A binder for this site on a bacterial UspA domain-containing protein faces a mixed chemical problem: nonpolar side chains lie among glutamates on the target's helices, while nearby loops present charges, hydroxyls and exposed backbone. Covering the greasy parts risks cutting the polar ones off from water.

Target sequence: MATLLYPTRGGDTTYRNQDRACDLAKELGADILLLYVGNVHFLDHIAGPVHVEVLQKELDEMAEFLLAVAEERVQKSGVKAKRLIKHGGFREALKETIQEFGVSAVVLGRPAHDTALTTIEYISNIAKSIPAELNIESFVVHEGQIVEHYQPSTTENTE

Starting binder, a three-helix minibinder of 70 residues: MEKEEIKELFRRLRKRGITAKELRRLLRRYMKYILRKSAEEAYKKGYFASEEEKEEYIELMLEEFDDEMQ

Modelled complex:
């Protein structure tokens, strides 16, 4: 069974995008791996490294609420789901997960507007880089619609 | 204490089918708890000049969280 990766932080639009990822998983014959990436380092400039273990524990507990609800929704749609919490930088966590779990496709939610942590360009650049670096396809979804799709090359492109 | 209230509320809402709005509000409460815990420790270490500066930080980070959840 193939594995489709869906990283999520929750939010108003996440479930429309997650439902599209479920449709894709059915089309591709895939289970869904739900990923939450906890990053305590967004506090480094103010809090420093003190109590990193405590903050990490609290963030993981919050992530468990989010992932439990997401998993139930995926399973109700008729798709098998697993959940995973990773720590550190988002791009690095994606790469580790893709390699460790043999992920065959990734679906990224596009933000409605740029934010301090996530920009439309940042998500698009990650999606573009994944087929070249990891040899899997990537999708970007917005409001439940696929708005970008990148596939690995089967032949070297010389222009 | 606030953490245990959030966990209990989550368990109750989940039993009856938590909505996306309810989950977002719960996650926001939990994030606020996390931010207060972090900011309180930073205040003890002298990273804030005043309680007012600490509270302003918490509000700014919570605004960023709200924006990320959209």
């Amino acid at each position: 069974m193939a594995t489709l990766l869906y990283p999520t932080r929750g939010g108003d639009t996440t479930y429309r995008n997650q439902d599209r990822a479920c449709d894709l998983a059915k089309e591709l014959g895939a289970d869904i791996l739900l990923l939450y990436v906890g990053n305590v380092h967004f506090l480094d400039h103010i809090a420093g490294p003190v109590h990193v273990e405590v903050l990490q524990k609290e963030l993981d507990e919050m992530a468990e609420f989010l992932l439990a609800v997401a998993e139930e929704r995926v399973q109700k749609s008729g798709v098998k789901a697993k959940r995973l919490i990773k720590h550190g930088g988002f791009r690095e966590a994606l790469k580790e997960t893709i390699q460790e779990f043999g992920v065959s496709a990734v679906v990224l939610g596009r933000p409605a507007h740029d934010t301090a942590l996530t920009t439309i360009e940042y998500i698009s650049n990650i999606a573009k880089s994944i087929p070249a670096e990891l040899n899997i396809e990537s999708f970007v979804v917005h409001e439940g619609q696929i708005v970008e799709h990148y596939q690995p090359s089967t032949t070297e492109n010389t222009e | 204490m606030e953490k245990e209230e959030i966990k209990e509320l989550f368990r109750r809402l989940r039993k009856r089918g938590i909505t996306a709005k309810e989950l977002r509000r719960l996650l926001r409460r939990y994030m606020k708890y996390i931010l207060r815990k972090s900011a309180e420790e930073a205040y003890k270490k002298g990273y804030f000049a005043s309680e007012e500066e600490k509270e302003e930080y918490i509000e700014l980070m919570l605004e960023e969280f709200d924006d990320e959840m959209q």

Every structure and binding effect here comes from computation, not measurement. Each round makes its swaps in the incumbent, the best binder so far.

## Round 1

What follows from p.Ala42Met, p.Glu68Ser and p.Met69Tyr? Binder Ala42 touches target Ile46, Glu68 pairs with target Arg9 and hydrogen-bonds to the loop around Thr115, and Met69 lies along target Arg9 to Asp12.

The calculation disfavors the set. Met42 and Tyr69 keep similar neighbors, but Ser68 hardly reaches its partners, the likeliest cost.

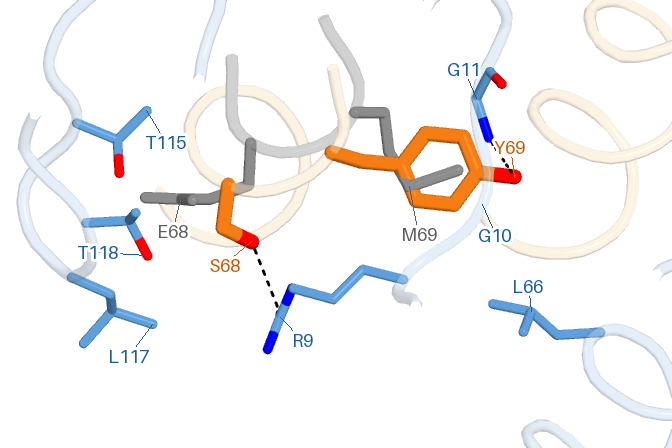
Binder p.Met69Tyr and p.Glu68Ser, with old side chains gray and new ones orange, sit by target Arg9, Gly11 and Thr115 in blue. Here and below, any dashes link polar atoms that lie close in one sampled model; a bond that most other predictions lack is treated as absent in the text.

## Round 2

How do p.Ile6Leu, p.Glu64Met and p.Met69Lys fare? The first two positions graze target Phe65 and Ala116, respectively, while Met69 follows the target's Arg9 loop.

Computed binding goes down. Leu6 finds no steady partner, Met64 stays marginal, Lys69 touches only target Gly11, and binder Glu68 loses its salt bridge. Lysine may be unwelcome near the target's positive Arg9.

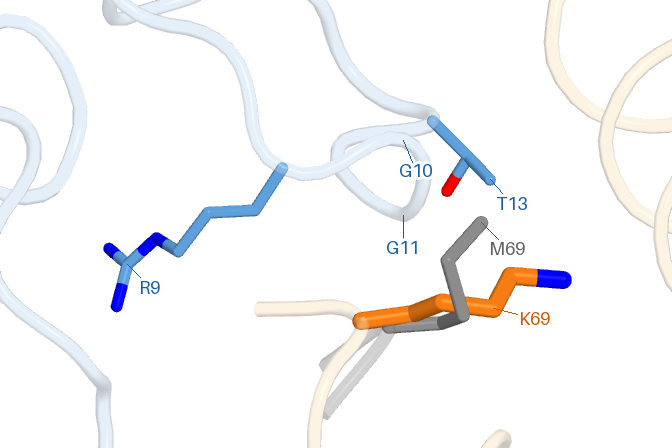
Binder p.Met69Lys appears beside target Arg9, Gly10 and Gly11.

## Round 3

Binder Glu41 skims target His51, and Glu68 pairs with target Arg9. What do p.Glu41Arg and p.Glu68Gln do?

The variant underperforms in silico. Arg41 remains peripheral. Gln68 hydrogen-bonds to target Arg9 but loses the bonds to Thr115 and Thr118, suggesting that a neutral amide replaces the carboxylate poorly.

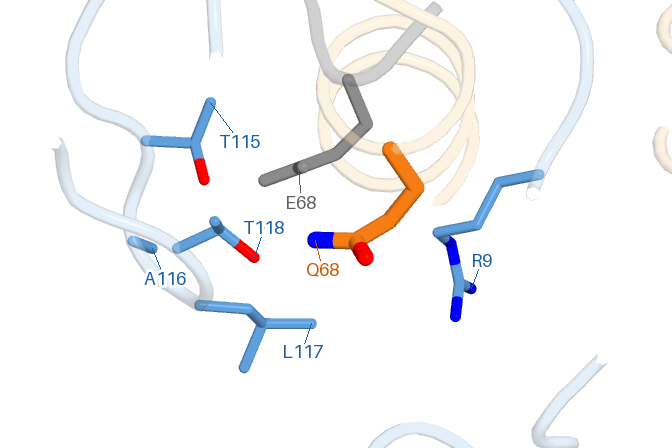
Target Arg9, Thr115 and Thr118 surround p.Glu68Gln.

## Round 4

What about p.Tyr33Trp and p.Glu41Ile, in helix 2, where the old residues only brush target Glu58 and His51?

The modelled interaction gets stronger, and both swaps enter the incumbent. Trp33 now rests against target Glu58, and Ile41 against His51. A broader ring and a nonpolar branch probably bury more surface, though their shares cannot be separated.

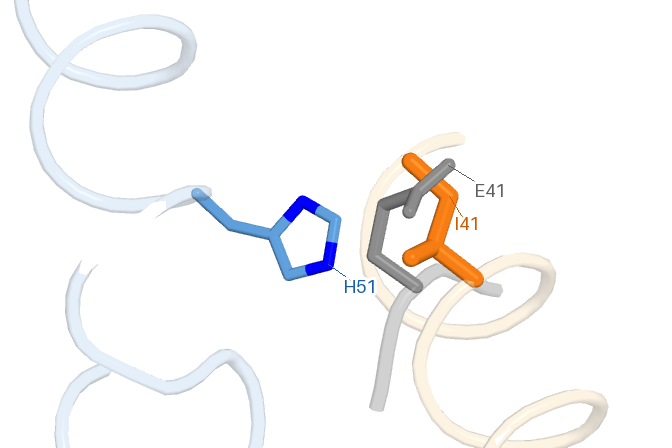
Binder p.Glu41Ile faces target His51.

## Round 5

How does the calculation treat p.Phe10Tyr, p.Tyr30Phe and p.Tyr47Lys? Phe10 covers target Phe65 and Val69, Tyr30 hydrogen-bonds to target Glu58 and Glu61, and Tyr47 grazes target Ile46.

It favors the trio, which is carried forward. Tyr10 adds a hydrogen bond to the backbone of target Phe65. Phe30 gives up its hydrogen bonds but stays against target Glu61, Met62 and Phe65, so the ring may matter more than the hydroxyl there. Lys47 remains marginal.

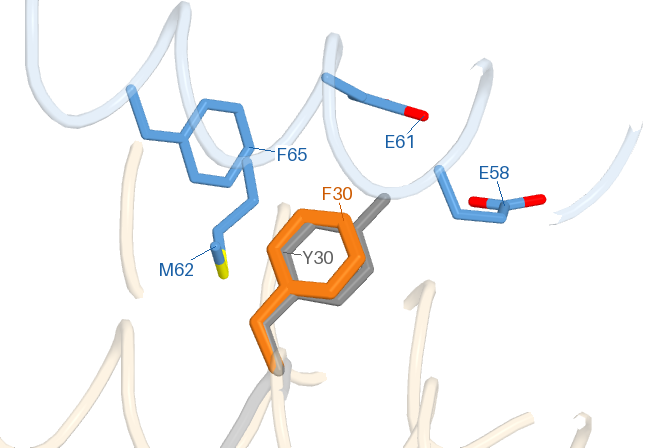
Binder p.Tyr30Phe is shown with target Glu58, Glu61, Met62 and Phe65.

## Round 6

Binder Ile34 nestles among target Glu58, Leu59 and Met62, and terminal Gln70 lies against target Pro111 to His113. What happens with p.Ile34Leu and p.Gln70Val?

Computed binding drops sharply. Leu34 trades target Met62 for Leu55, while Val70 leaves its loop for a backbone bond to target Thr13. Either altered helix packing or a redirected tail could be responsible.

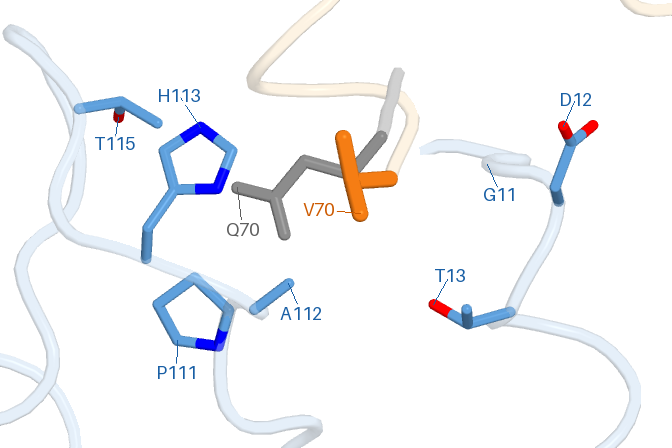
Target Thr13, Pro111 and His113 frame p.Gln70Val.

## Round 7

What results from p.Lys47Ala and p.Glu68Asp? Lys47 skims target Ile46, while Glu68 links target Arg9 with the Thr115 loop.

The pair is computed to be unfavorable. Ala47 has no lasting contact, and Asp68 scarcely meets target Arg9. Aspartate keeps the charge but is one methylene shorter, so reach appears to matter too.

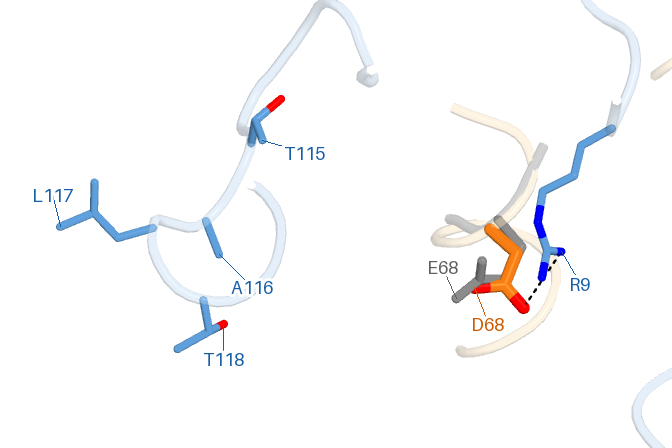
Binder p.Glu68Asp lies near target Arg9, Thr115 and Leu117.

## Round 8

Binder Lys7 forms a salt bridge with target Glu61 and touches Phe65, while Ser38 meets target Leu55. How do p.Lys7Val and p.Ser38Ala compare?

This design outperforms the incumbent in silico and replaces it. Val7 keeps target Phe65 without the salt bridge, Ala38 keeps Leu55, and binder Arg24 regains a pairing with target Asp12 lost in round 5. Small nonpolar groups plausibly suit Phe65 and Leu55 better than polar ones.

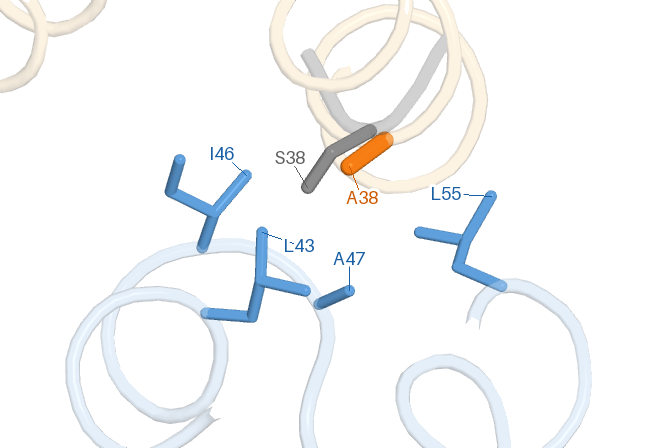
Binder p.Ser38Ala is drawn with target Leu43, Ile46 and Leu55.

## Round 9

What comes of p.Leu27Tyr, p.Trp33Ala and p.Glu68His, whose old side chains contact target Leu66, Glu58 and Arg9, respectively?

The calculation strongly disfavors them. It cannot place the binder reliably, so no new contacts explain the result. Crowding at binder position 27, lost ring surface and lost charge are all possible causes.

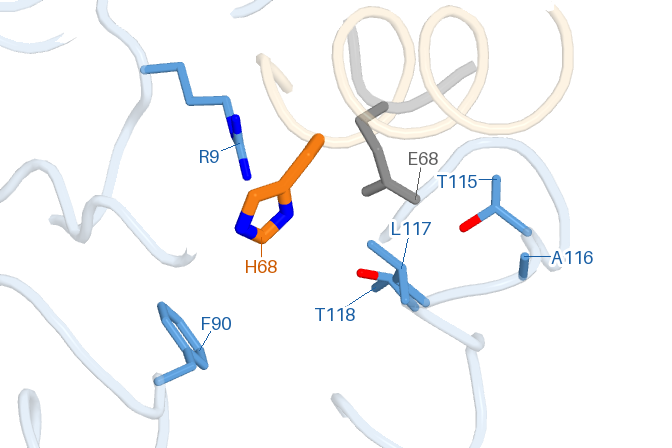
Binder p.Glu68His appears with target Arg9, Phe90 and Thr115.

## Round 10

Binder Trp33 leans on target Glu58, and Glu68 bonds to target Arg9, Thr115 and Thr118. Where do p.Trp33Lys and p.Glu68Thr lead?

The modelled interaction gets much weaker. Lys33 gains a salt bridge to target Glu58, but binder Lys3 loses its own, and Thr68 only grazes the loops. One ion pair seems merely to replace another while the tail loses its anchor.

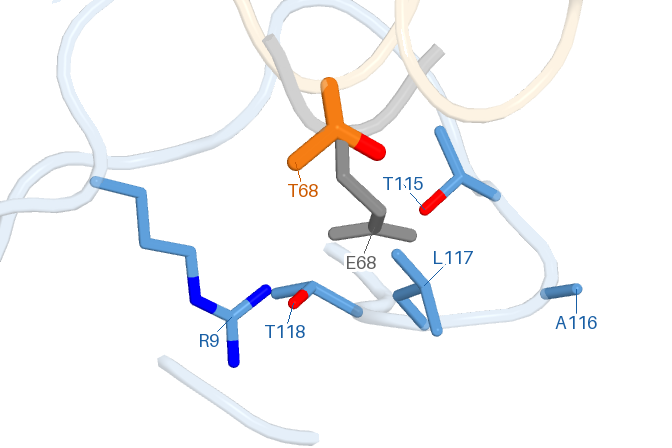
Target Arg9, Thr115 and Leu117 flank p.Glu68Thr.

## Round 11

What is the effect of p.Leu23Gln and p.Tyr57Phe? Leu23 touches target Val69, while Tyr57 contacts target His45 and Ile46 and hydrogen-bonds to the backbone of Phe42.

They are computed to be highly unfavorable. Gln23 exchanges its nonpolar contact for a hydrogen bond to target Tyr15, and Phe57 retains only target Ile46. Burying an amide and removing a bonded hydroxyl could both be costly.

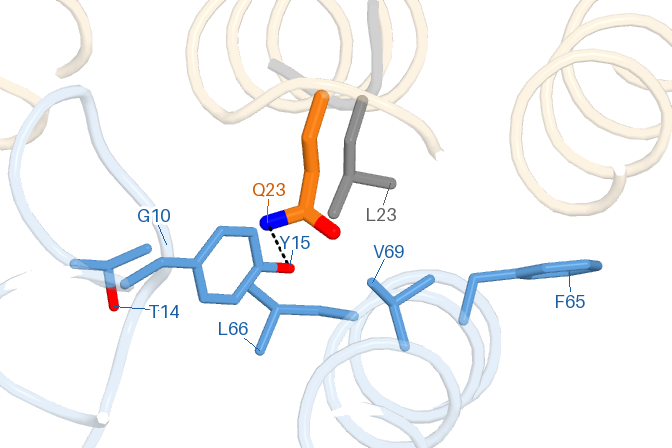
Binder p.Leu23Gln sits among target Tyr15, Leu66 and Val69.

## Round 12

In the binder's tail, Glu68 pairs with target Arg9 and Met69 rests on target Gly10. How do p.Glu68Met and p.Met69Phe perform?

Computed binding falls. Met68 lies against target Arg9 and Leu117, and Phe69 only skims the Arg9 loop. Nonpolar contact apparently cannot replace the polar network.

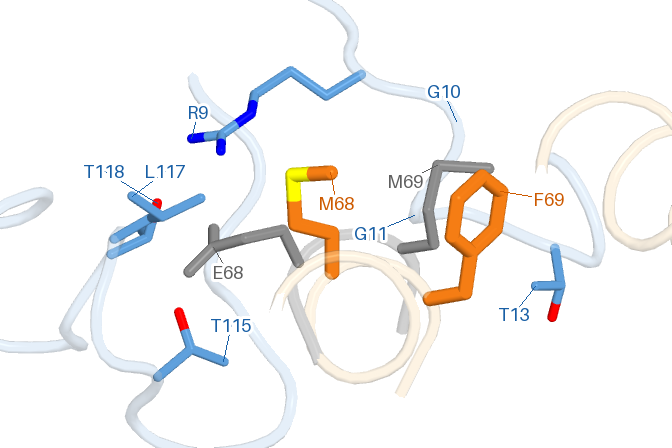
Binder p.Glu68Met and p.Met69Phe are shown by target Arg9, Gly10 and Leu117.

## Round 13

Binder Val7 and Leu26 both touch target Phe65. What do p.Val7Leu and p.Leu26Phe bring?

The design underperforms in silico. Both larger residues still meet Phe65, so their contacts offer no clear explanation. Elsewhere, binder Arg14 and Gln70 lose some contacts, perhaps through a small change in seating.

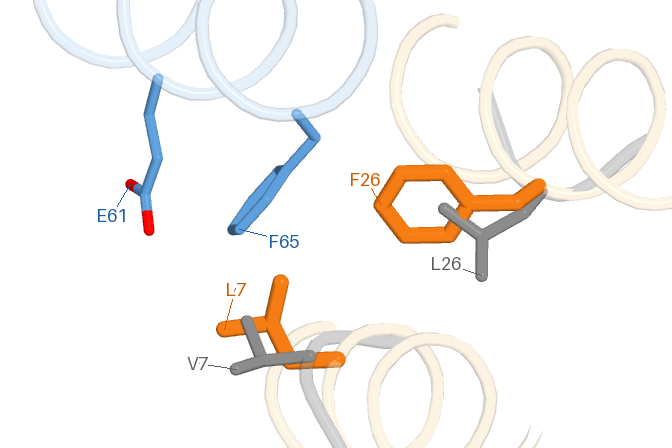
Binder p.Val7Leu and p.Leu26Phe face target Glu61 and Phe65.

## Round 14

How are p.Arg14Phe and p.Phe48Thr received? Arg14 lies across target Ala68 and Val69 and pairs with Glu72, while Phe48 covers target Ile46.

The calculation disfavors the pair. Phe14 keeps the same neighbors without the salt bridge, Thr48 loses steady contact, and binder Tyr57 loses its bond to the target backbone. Either swap could account for the decline.

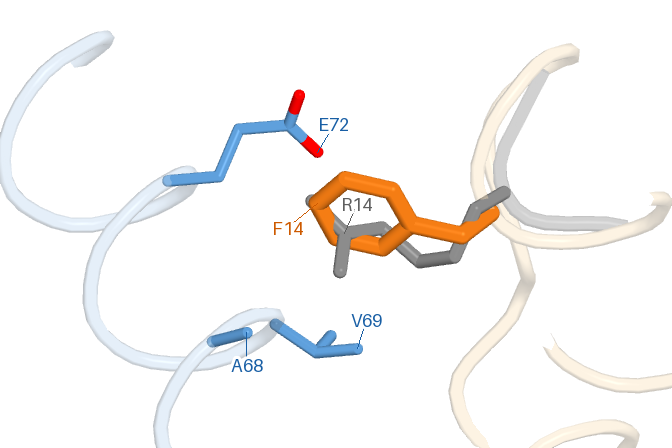
Target Ala68, Val69 and Glu72 border p.Arg14Phe.

## Round 15

Binder Phe30 sits on target Glu61, Met62 and Phe65, Trp33 on target Glu58, and Met69 on target Gly10. What follows p.Phe30Trp, p.Trp33His and p.Met69Asn?

Computed binding goes down steeply, and the binder shifts. Trp30 hydrogen-bonds to target Glu58, which His33 hardly reaches, and Asn69 moves to target Thr14, Asn17 and Gly109. Extra bulk or a relocated tail may drive the movement.

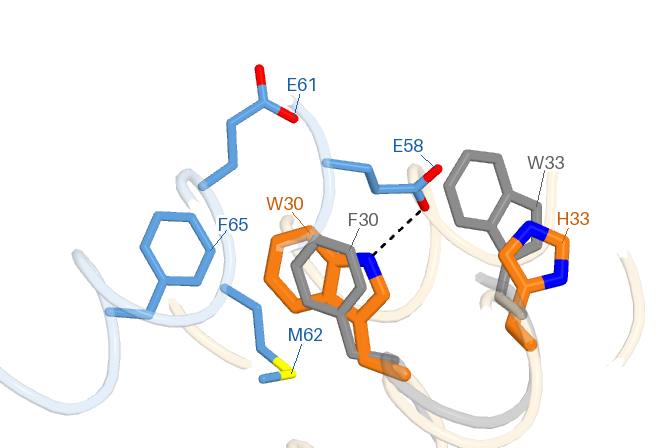
Binder p.Phe30Trp and p.Trp33His appear with target Glu58, Met62 and Phe65.

## Round 16

What happens with p.Tyr10Phe and p.Phe48Leu? Tyr10 hydrogen-bonds to the backbone of target Phe65, and Phe48 touches target Ile46.

The variant underperforms by a wide margin in silico, and its placement is too uncertain to read contacts. Phenylalanine at binder position 10 was compatible with the starting complex, so the missing hydroxyl may not be the whole explanation.

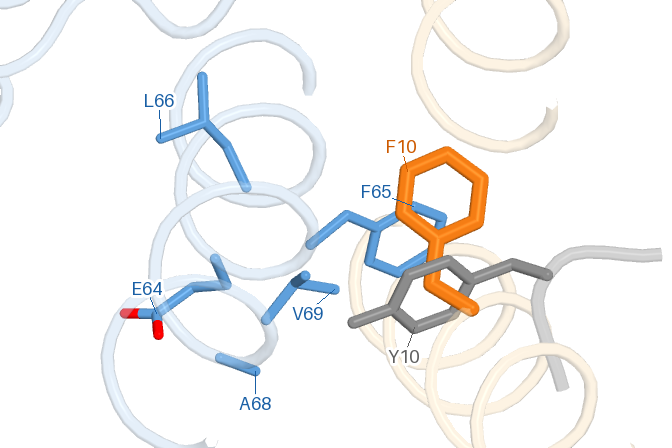
Binder p.Tyr10Phe, overlaid on the incumbent's pose, is shown by target Phe65 and Val69.

## What the target wants

The best design is the incumbent from round 8: MEKEEIVELYRRLRKRGITAKELRRLLRRFMKWILRKAAEIAYKKGKFASEEEKEEYIELMLEEFDDEMQ

It carries p.Lys7Val, p.Phe10Tyr, p.Tyr30Phe, p.Tyr33Trp, p.Ser38Ala, p.Glu41Ile and p.Tyr47Lys. It far outperforms the start in silico, with a confidently predicted interface.

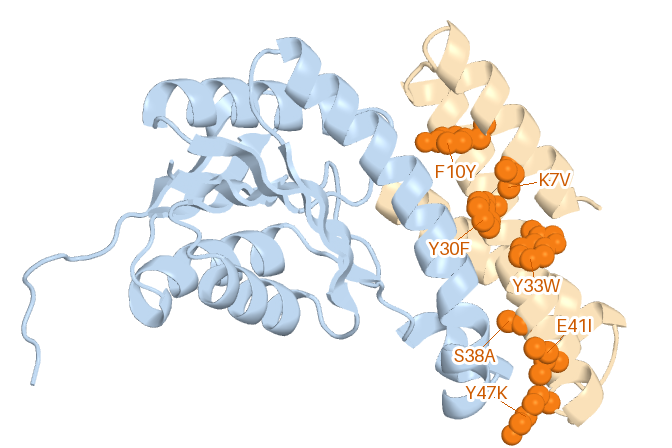
The final complex shows the target in pale blue, the binder in pale orange and the changed side chains as orange spheres.

Because swaps always came in groups, individual preferences are inferences. Along the target's helical face from His51 to Val69, the predictions favor largely nonpolar binder residues: compact Val7 and Ala38, aliphatic Leu23, Leu27, Ile34 and Ile41, and aromatic Phe30 and Trp33, with Phe48 covering target Ile46. They also favor binder Tyr10 and Tyr57 where hydroxyls reach target backbone, and Lys3, Arg14, Arg24 and Lys37 opposite target carboxylates.

At the loops, the predictions favor binder Glu68, with both the charge and the length to engage target Arg9, Thr115 and Thr118, followed by Met69 and Gln70. Every variant altering this tail is disfavored. The calculations also suggest avoiding extra bulk at binder positions 26, 27 and 30, smaller residues at 33 and 48, and a polar group at 23.